# Modelling side-chain swaps in a nanobody against FlgB

The target was flagellar basal body rod protein FlgB from a Planctomycetota bacterium.

Target sequence: MNISLTAADNITEVLSKILEFTERRRALITQNIMNVNTPGYEPKDMDVTEFADLMAQAISEHIYSQRLLLCDGKHVHFGREGSFETTSLIDERAAELLATDSREYLRYQTAKLSENLLNSHVAAGLLDRREMRDAPPRYF

Starting nanobody, numbered sequentially along its chain: QVQLQESGGGLVQAGGSLRLSCAASGNISSFLDIGWYRQAPGKEREFVAGIVILIPIYADSVKGRFTISRDNAKNTVYLQMNSLKPEDTAVYYCAARGFFSLPLYWGQGTQVTVSS

The two are predicted to dock like this:
Amino acid sequence: MNISLTAADNITEVLSKILEFTERRRALITQNIMNVNTPGYEPKDMDVTEFADLMAQAISEHIYSQRLLLCDGKHVHFGREGSFETTSLIDERAAELLATDSREYLRYQTAKLSENLLNSHVAAGLLDRREMRDAPPRYF
Amino acid sequence: QVQLQESGGGLVQAGGSLRLSCAASGNISSFLDIGWYRQAPGKEREFVAGIVILIPIYADSVKGRFTISRDNAKNTVYLQMNSLKPEDTAVYYCAARGFFSLPLYWGQGTQVTVSS
């Protein structure tokens, strides 16, 4: 069934974009943690809310029409042919914590890292599960 | 802000069926994960079934008996529970999480009691 195969491809693309986003975000958060003692360091993050909103819109469209529409935002640009682009932003809350309470700064960054790794792990595991199901579906 | 409202619980004989519903405030397609957990008296809350990044996932203890589905027009997720066993007796909670949201949003729970 062509529509079913197209829907499966859309899910794979969603999972792949989650992996791309979480990989880039992990690098930023890891850098923030490693620089806890670096004078003048400005911690950064990605626009997680925008990514979440764009992905939710794409998922909603996929459910409705079986088409995946990944629209660009201000700081998140989906592309074709691997041209996914993101803009990092100064994390103002992290900058305040870094200046005033390095222990809370590390707790804040570690919590974000854990959330990000969970999302990456779930998406990767679901992709592995789908690849292991290369056999034709039985519902033919 | 998200609110989840479960319904459809009750008393049923072993081998019977129930359908649980979870109505969400807001569009349920906005959630990365949405599904069901259950807690029997004196036990820890355990995962039952969920739609995780568009993929249905089931606990081993319910595979083949329970089916999760969604109806976006009614903004509702369903858990169809067939071949119920006394071991399925628990409070069933709807839970959902948006993209990159740390806290799960929880419903109030609905009691399912399966008599032998």

All structures and outcomes here come from computation, and no affinity was measured.

## Design 1: Val52Trp and Ile53Trp

After Val52Trp and Ile53Trp in CDR2, predicted binding was worse than that of the starting nanobody. Both original side chains had packed against target Leu126, with Ile53 also reaching Leu15, Ile18 and Ala123. The double tryptophan variant could not be placed reliably. The indole rings may have been too bulky for this nonpolar surface, but neither swap could be blamed individually, and both were dropped.

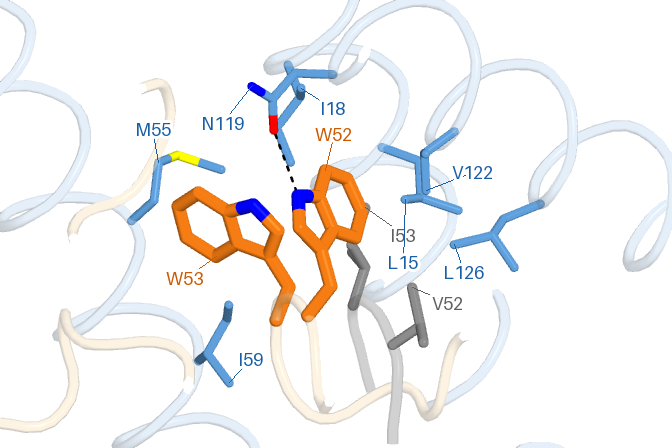
Val52Trp and Ile53Trp near target Leu15, Ile18 and Leu126, with old side chains gray, new ones orange and target residues blue. Dashes in these pictures mark polar contacts in a single prediction; the discussion ignores those that don't recur across predictions.

## Design 2: Ile57Met

The binding outlook for Ile57Met in CDR2 was likely neutral. Isoleucine had rested on target Leu126, whereas the more flexible methionine only grazed Leu126 and Arg129. Binder Arg97 also lost its hydrogen bond to target Asn119. These losses carried no apparent cost, but with nothing gained, Ile57 stayed.

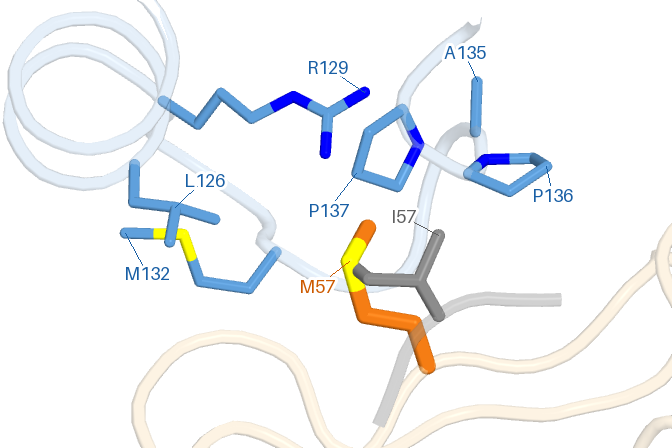
Ile57Met with target Leu126, Arg129 and Met132.

## Design 3: Leu104Ile

With Leu104Ile in CDR3, the best design so far was predicted to be outperformed. Neither isomer made steady contact with FlgB. Elsewhere, binder Leu32 settled against target Val122, and the backbone of binder Phe100 gained a hydrogen bond to target Asn119 while Arg97 lost its own. Isoleucine branches closer to the backbone and may have helped indirectly by altering the loop's shape. The swap was kept.

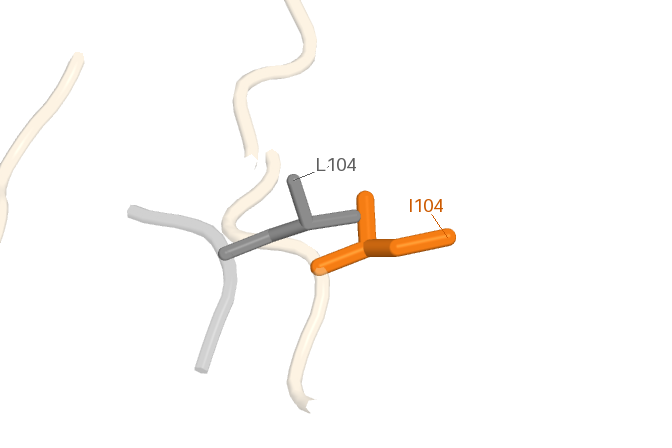
Leu104Ile, with no target residue close enough to be drawn.

## Design 4: Leu54Gln

The nanobody bearing Leu54Gln in CDR2 was predicted to engage FlgB far less tightly than the best design so far. Leucine had nestled among target Ile11, Ile59, His62 and Ile63, and glutamine left no dependable model of the complex. Burying an amide in this largely hydrophobic patch would probably strip away its water without supplying enough hydrogen bonds in return. Leu54 was retained.

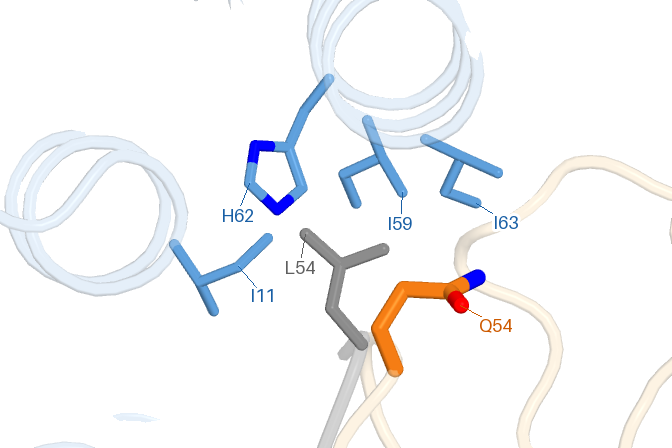
Leu54Gln with target Ile11, Ile59, His62 and Ile63.

## Design 5: Leu102Asn

Modelled binding after Leu102Asn in CDR3 was worse than that of the best design so far. Leucine had lain against target Glu115, but the shorter, polar asparagine found no lasting partner. Binder Phe99 gained packing on target Met55, while binder Ser29, Leu32 and Arg97 lost their respective contacts with target Ser60, Val122 and Leu118. The leucine, which stayed, may have helped seat the whole loop.

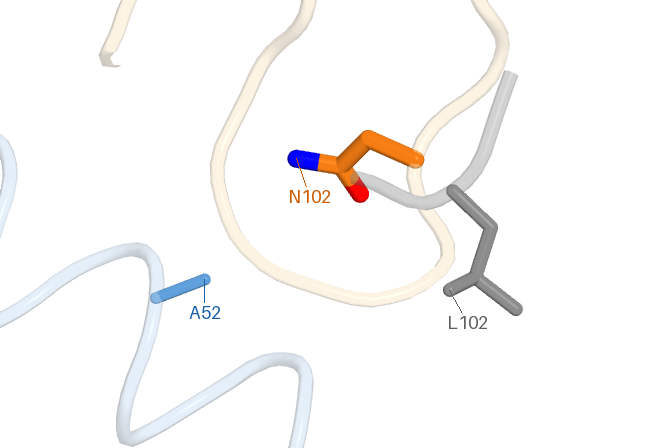
Leu102Asn with target Ala52, the old binder superimposed on the new pose.

## Design 6: Ser101Asn

For Ser101Asn in CDR3, the binding outlook was likely negative. Serine had brushed target Glu115, Leu118 and Asn119, while asparagine brushed only Glu115. Binder Ser29 lost its hydrogen bond to target Ser60, and binder Leu32 and Phe100 lost packing on target Val122 and Glu115, respectively. The slight contacts at position 101 did not explain these wider changes. The swap was discarded.

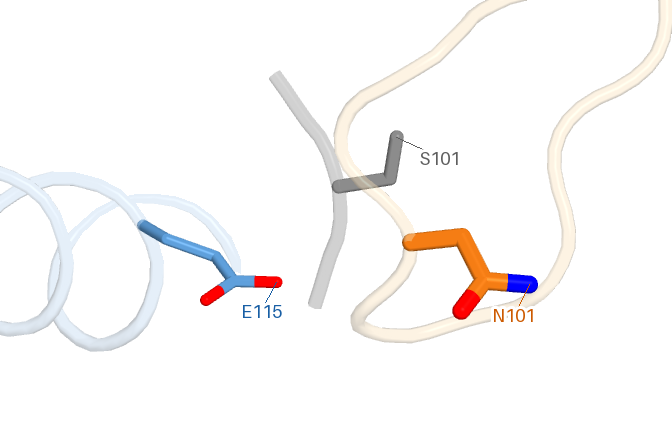
Ser101Asn with target Glu115.

## Design 7: Phe100Ala

Against Phe100Ala in CDR3, the best design so far was expected to remain the better binder. Phenylalanine had packed among target Phe21, Thr22, Val48, Phe51, Glu115 and Asn119, with its backbone hydrogen-bonded to Asn119. The alanine variant had no trustworthy pose. A methyl group presumably could not fill the space left by the ring, so Phe100 remained.

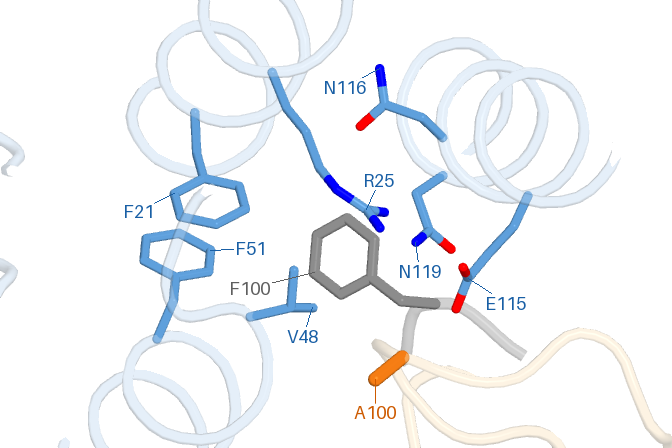
Phe100Ala with target Phe21, Val48, Phe51 and Asn119.

## Design 8: Pro56Glu and Leu102Lys

The nanobody bearing Pro56Glu in CDR2 and Leu102Lys in CDR3 was modelled as engaging FlgB less tightly than the best design so far. Proline had skimmed target Arg129, and leucine had packed on target Glu115. Although the new charges were opposite to those neighbours, neither formed a steady contact. Binder Ser29 and Phe99 gained packing, but Leu32 left target Val122. The effects of the swaps could not be separated, and neither was kept.

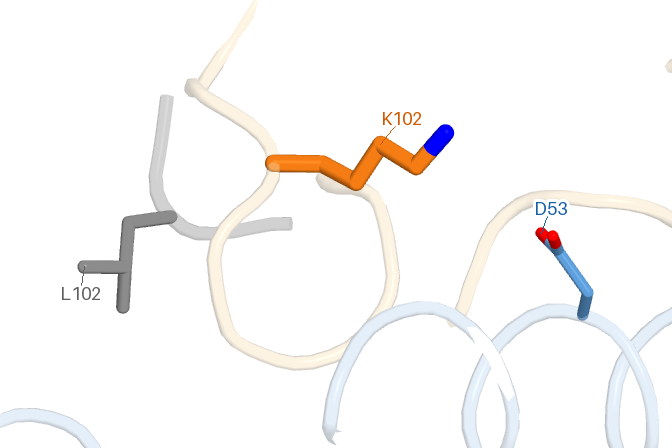
Leu102Lys with target Asp53, the old binder superimposed on the new pose.

## Design 9: Phe99Trp

Predicted binding after Phe99Trp in CDR3 was better than that of the best design so far. In that design, phenylalanine had packed only against target Ile59. Tryptophan preserved this contact and also reached Ile18, Ala52 and Met55. Its broader ring apparently covered more of the nonpolar surface formed by these helical residues. Trp99 was carried forward alongside Ile104.

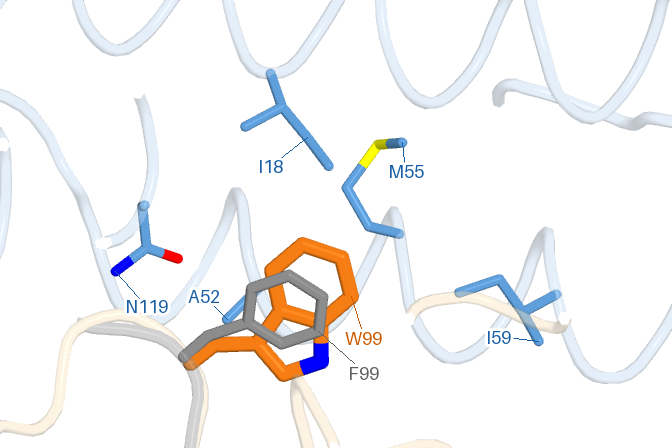
Phe99Trp with target Ile18, Ala52, Met55 and Ile59.

## Design 10: Phe100Tyr

The computed binding outlook for Phe100Tyr in CDR3 was strongly negative. Phenylalanine had been surrounded by target Phe21, Thr22, Val48, Phe51, Asn116 and Asn119. Tyrosine added only a hydroxyl group, yet no convincing pose emerged. The pocket may have lacked room or a hydrogen-bonding partner for that group. Together with the alanine result, this suggested a close fit to phenylalanine, which was retained.

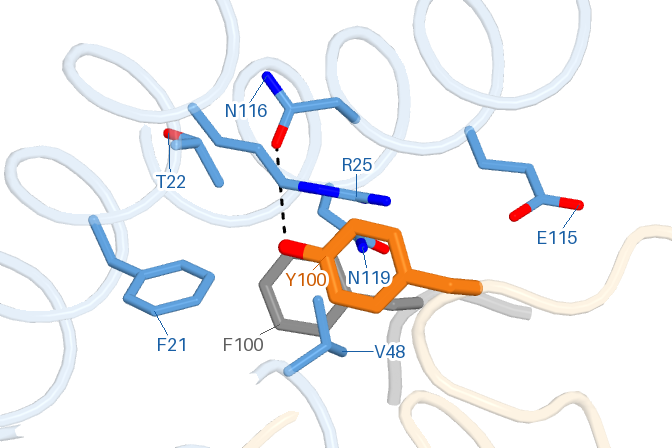
Phe100Tyr with target Phe21, Thr22, Val48 and Asn116.

## Design 11: Ile55Val

Compared with Ile55Val in CDR2, the best design so far was predicted to stay the stronger binder. Isoleucine had packed on target Ile11, Leu126 and Arg130, whereas the shorter valine only skirted Ile11, Arg129 and Arg130. Binder Ile53, Arg97 and Ser101 gained contacts, but Leu32 and Arg97 lost packing, and Phe100 lost its backbone hydrogen bond to target Asn119. This broad rearrangement may have mattered more than the missing carbon itself. Valine was not adopted.

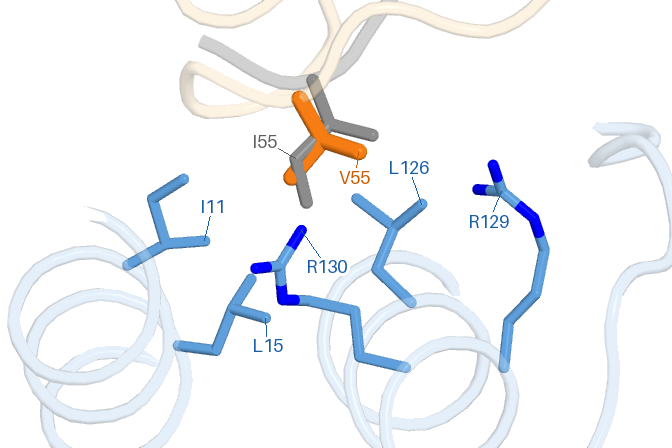
Ile55Val with target Ile11, Leu126, Arg129 and Arg130.

## Design 12: Ile57Met

Bearing Ile57Met in CDR2, now combined with Trp99 and Ile104, the nanobody was expected to engage FlgB less tightly than the best design so far. Isoleucine had packed on target Arg129, and methionine instead lay against Leu126, Asp134 and Pro136. Binder Ile53 and Arg97 gained contacts, but Ser29, Leu32 and Leu54 lost theirs with target Ser60, Val122 and His62, respectively. The swap had been neutral earlier, so its effect seemed to depend on the surrounding sequence. Ile57 stayed.

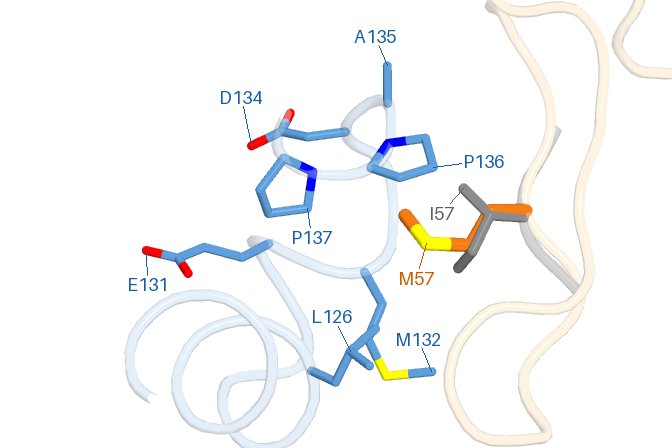
Ile57Met with target Leu126, Asp134 and Pro136.

## Design 13: Ile55Thr and Pro103Gly

After Ile55Thr in CDR2 and Pro103Gly in CDR3, modelled binding surpassed that of the best design so far. The smaller, polar threonine kept the packing on target Leu126 but gave up Ile11 and Arg130. Neither residue at position 103 touched FlgB steadily. Binder Ser29 gained packing on target Ile59, as did binder Leu102 on target Leu118. Glycine's flexibility may have let its neighbour settle, but neither swap was tested alone. Both were kept.

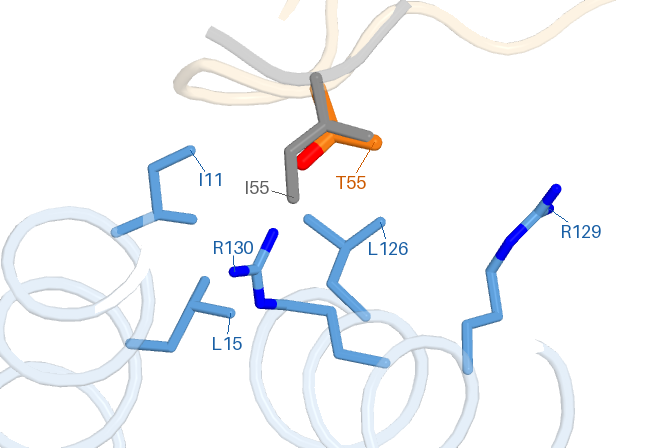
Ile55Thr with target Ile11, Leu126 and Arg130.

## Design 14: Leu102Gln

Leu102Gln in CDR3 had a likely negative binding outlook. Leucine had packed along target Ser114, Glu115 and Leu118, while glutamine made only glancing contact with Ala111 and Glu115. Binder Ser29 also lost packing on target Ala56 and Ile59. As with asparagine, a polar amide seemed a poor substitute for a hydrocarbon against this helix. Leu102 remained.

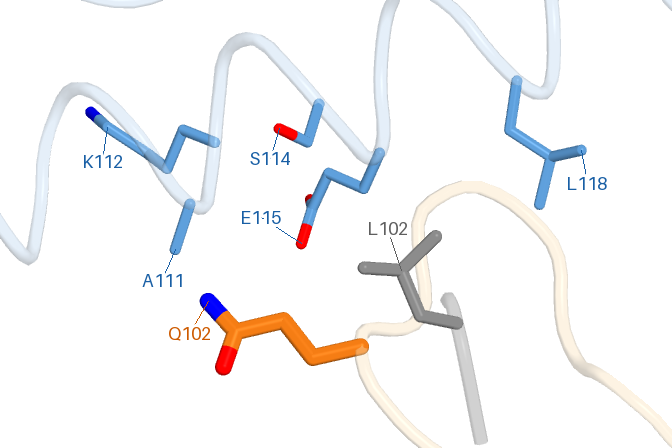
Leu102Gln with target Ser114, Glu115 and Leu118.

## Design 15: Ser30Arg and Asp33Gly

With Ser30Arg and Asp33Gly in CDR1, the best design so far was predicted to be roughly matched. Serine had grazed target Ala56, whereas arginine formed a salt bridge with target Asp53. Aspartate had lacked a steady partner, and glycine lightly touched target Phe140. Meanwhile, binder Phe100 and Leu102 lost packing on target Asn116 and Leu118, respectively, perhaps offsetting the ion pair. Neither swap was carried forward.

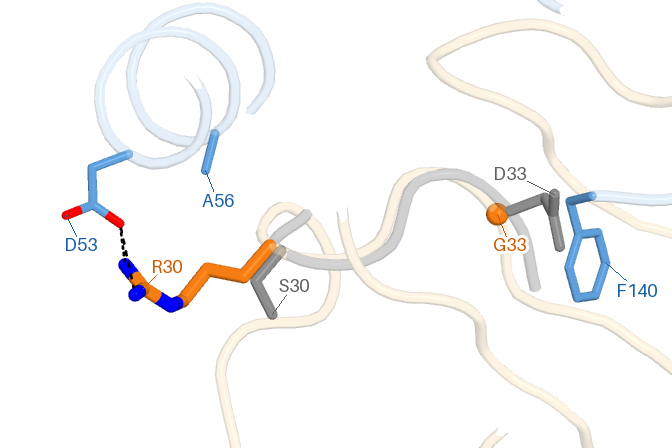
Ser30Arg and Asp33Gly with target Asp53, Ala56 and Phe140.

## Design 16: Asp33Gly and Ser101Lys

The nanobody bearing Asp33Gly in CDR1 and Ser101Lys in CDR3 was modelled as engaging FlgB about as tightly as the best design so far. Glycine again grazed target Phe140. Lysine, like serine, only brushed target Glu115, Leu118 and Asn119, forming no salt bridge. The backbone of binder Pro56 gained a hydrogen bond to target Arg129, and binder Ala95 packed on Phe140, without evident benefit. Tolerance of lysine here suggested that size alone had not caused asparagine's earlier setback. Both swaps were set aside.

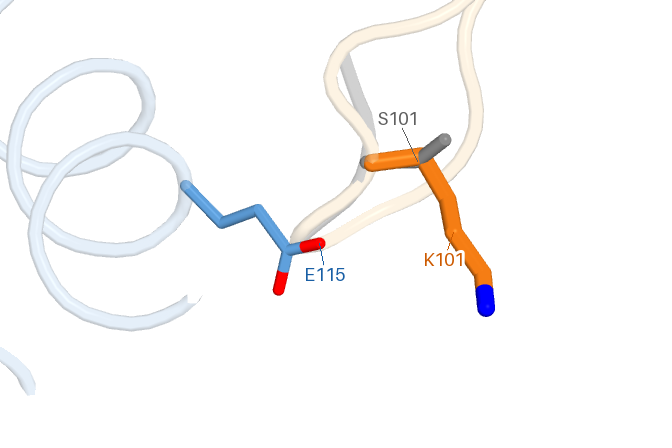
Ser101Lys with target Glu115.

## The best design and the target's preferences

Design 13 was the best overall, carrying Ile55Thr, Phe99Trp, Pro103Gly and Leu104Ile. Its interface was modelled with confidence, and its predicted binding was far better than that of the starting nanobody.

Final sequence: QVQLQESGGGLVQAGGSLRLSCAASGNISSFLDIGWYRQAPGKEREFVAGIVILTPIYADSVKGRFTISRDNAKNTVYLQMNSLKPEDTAVYYCAARGWFSLGIYWGQGTQVTVSS

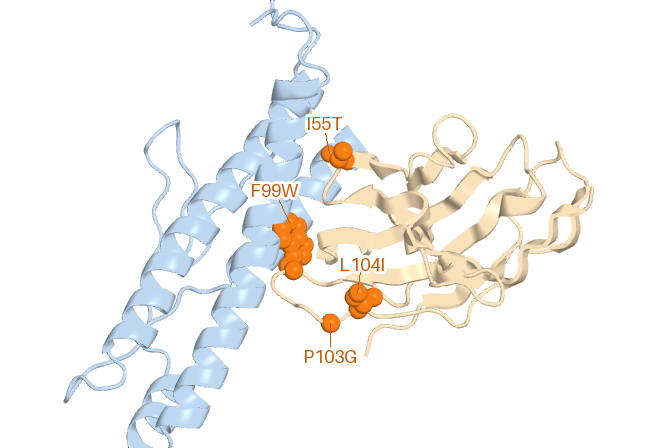
The whole final complex, with FlgB pale blue, the nanobody pale orange and side chains that differ from the start as orange spheres.

The predictions favored well-fitted hydrophobic side chains against the helices of FlgB. Binder position 54 suited leucine, beside target Ile11, Ile59, His62 and Ile63. Position 99 suited tryptophan, spanning target Ile18, Ala52, Met55 and Ile59. Position 100 called for phenylalanine among target Phe21, Val48 and Phe51, and position 102 for leucine along target Ser114, Glu115 and Leu118. Around target Leu126 and Arg129, the models favored keeping the binder's aliphatic Val52, Ile53 and Ile57. They also favored binder Ile104, away from the interface, and the combination of Thr55 with Gly103.

The changes to avoid, by these predictions, were polar amides at binder positions 54 and 102, alanine or tyrosine at 100, paired tryptophans at 52 and 53, valine at 55 and asparagine at 101. No design that added a charged side chain improved predicted binding, even when a salt bridge formed.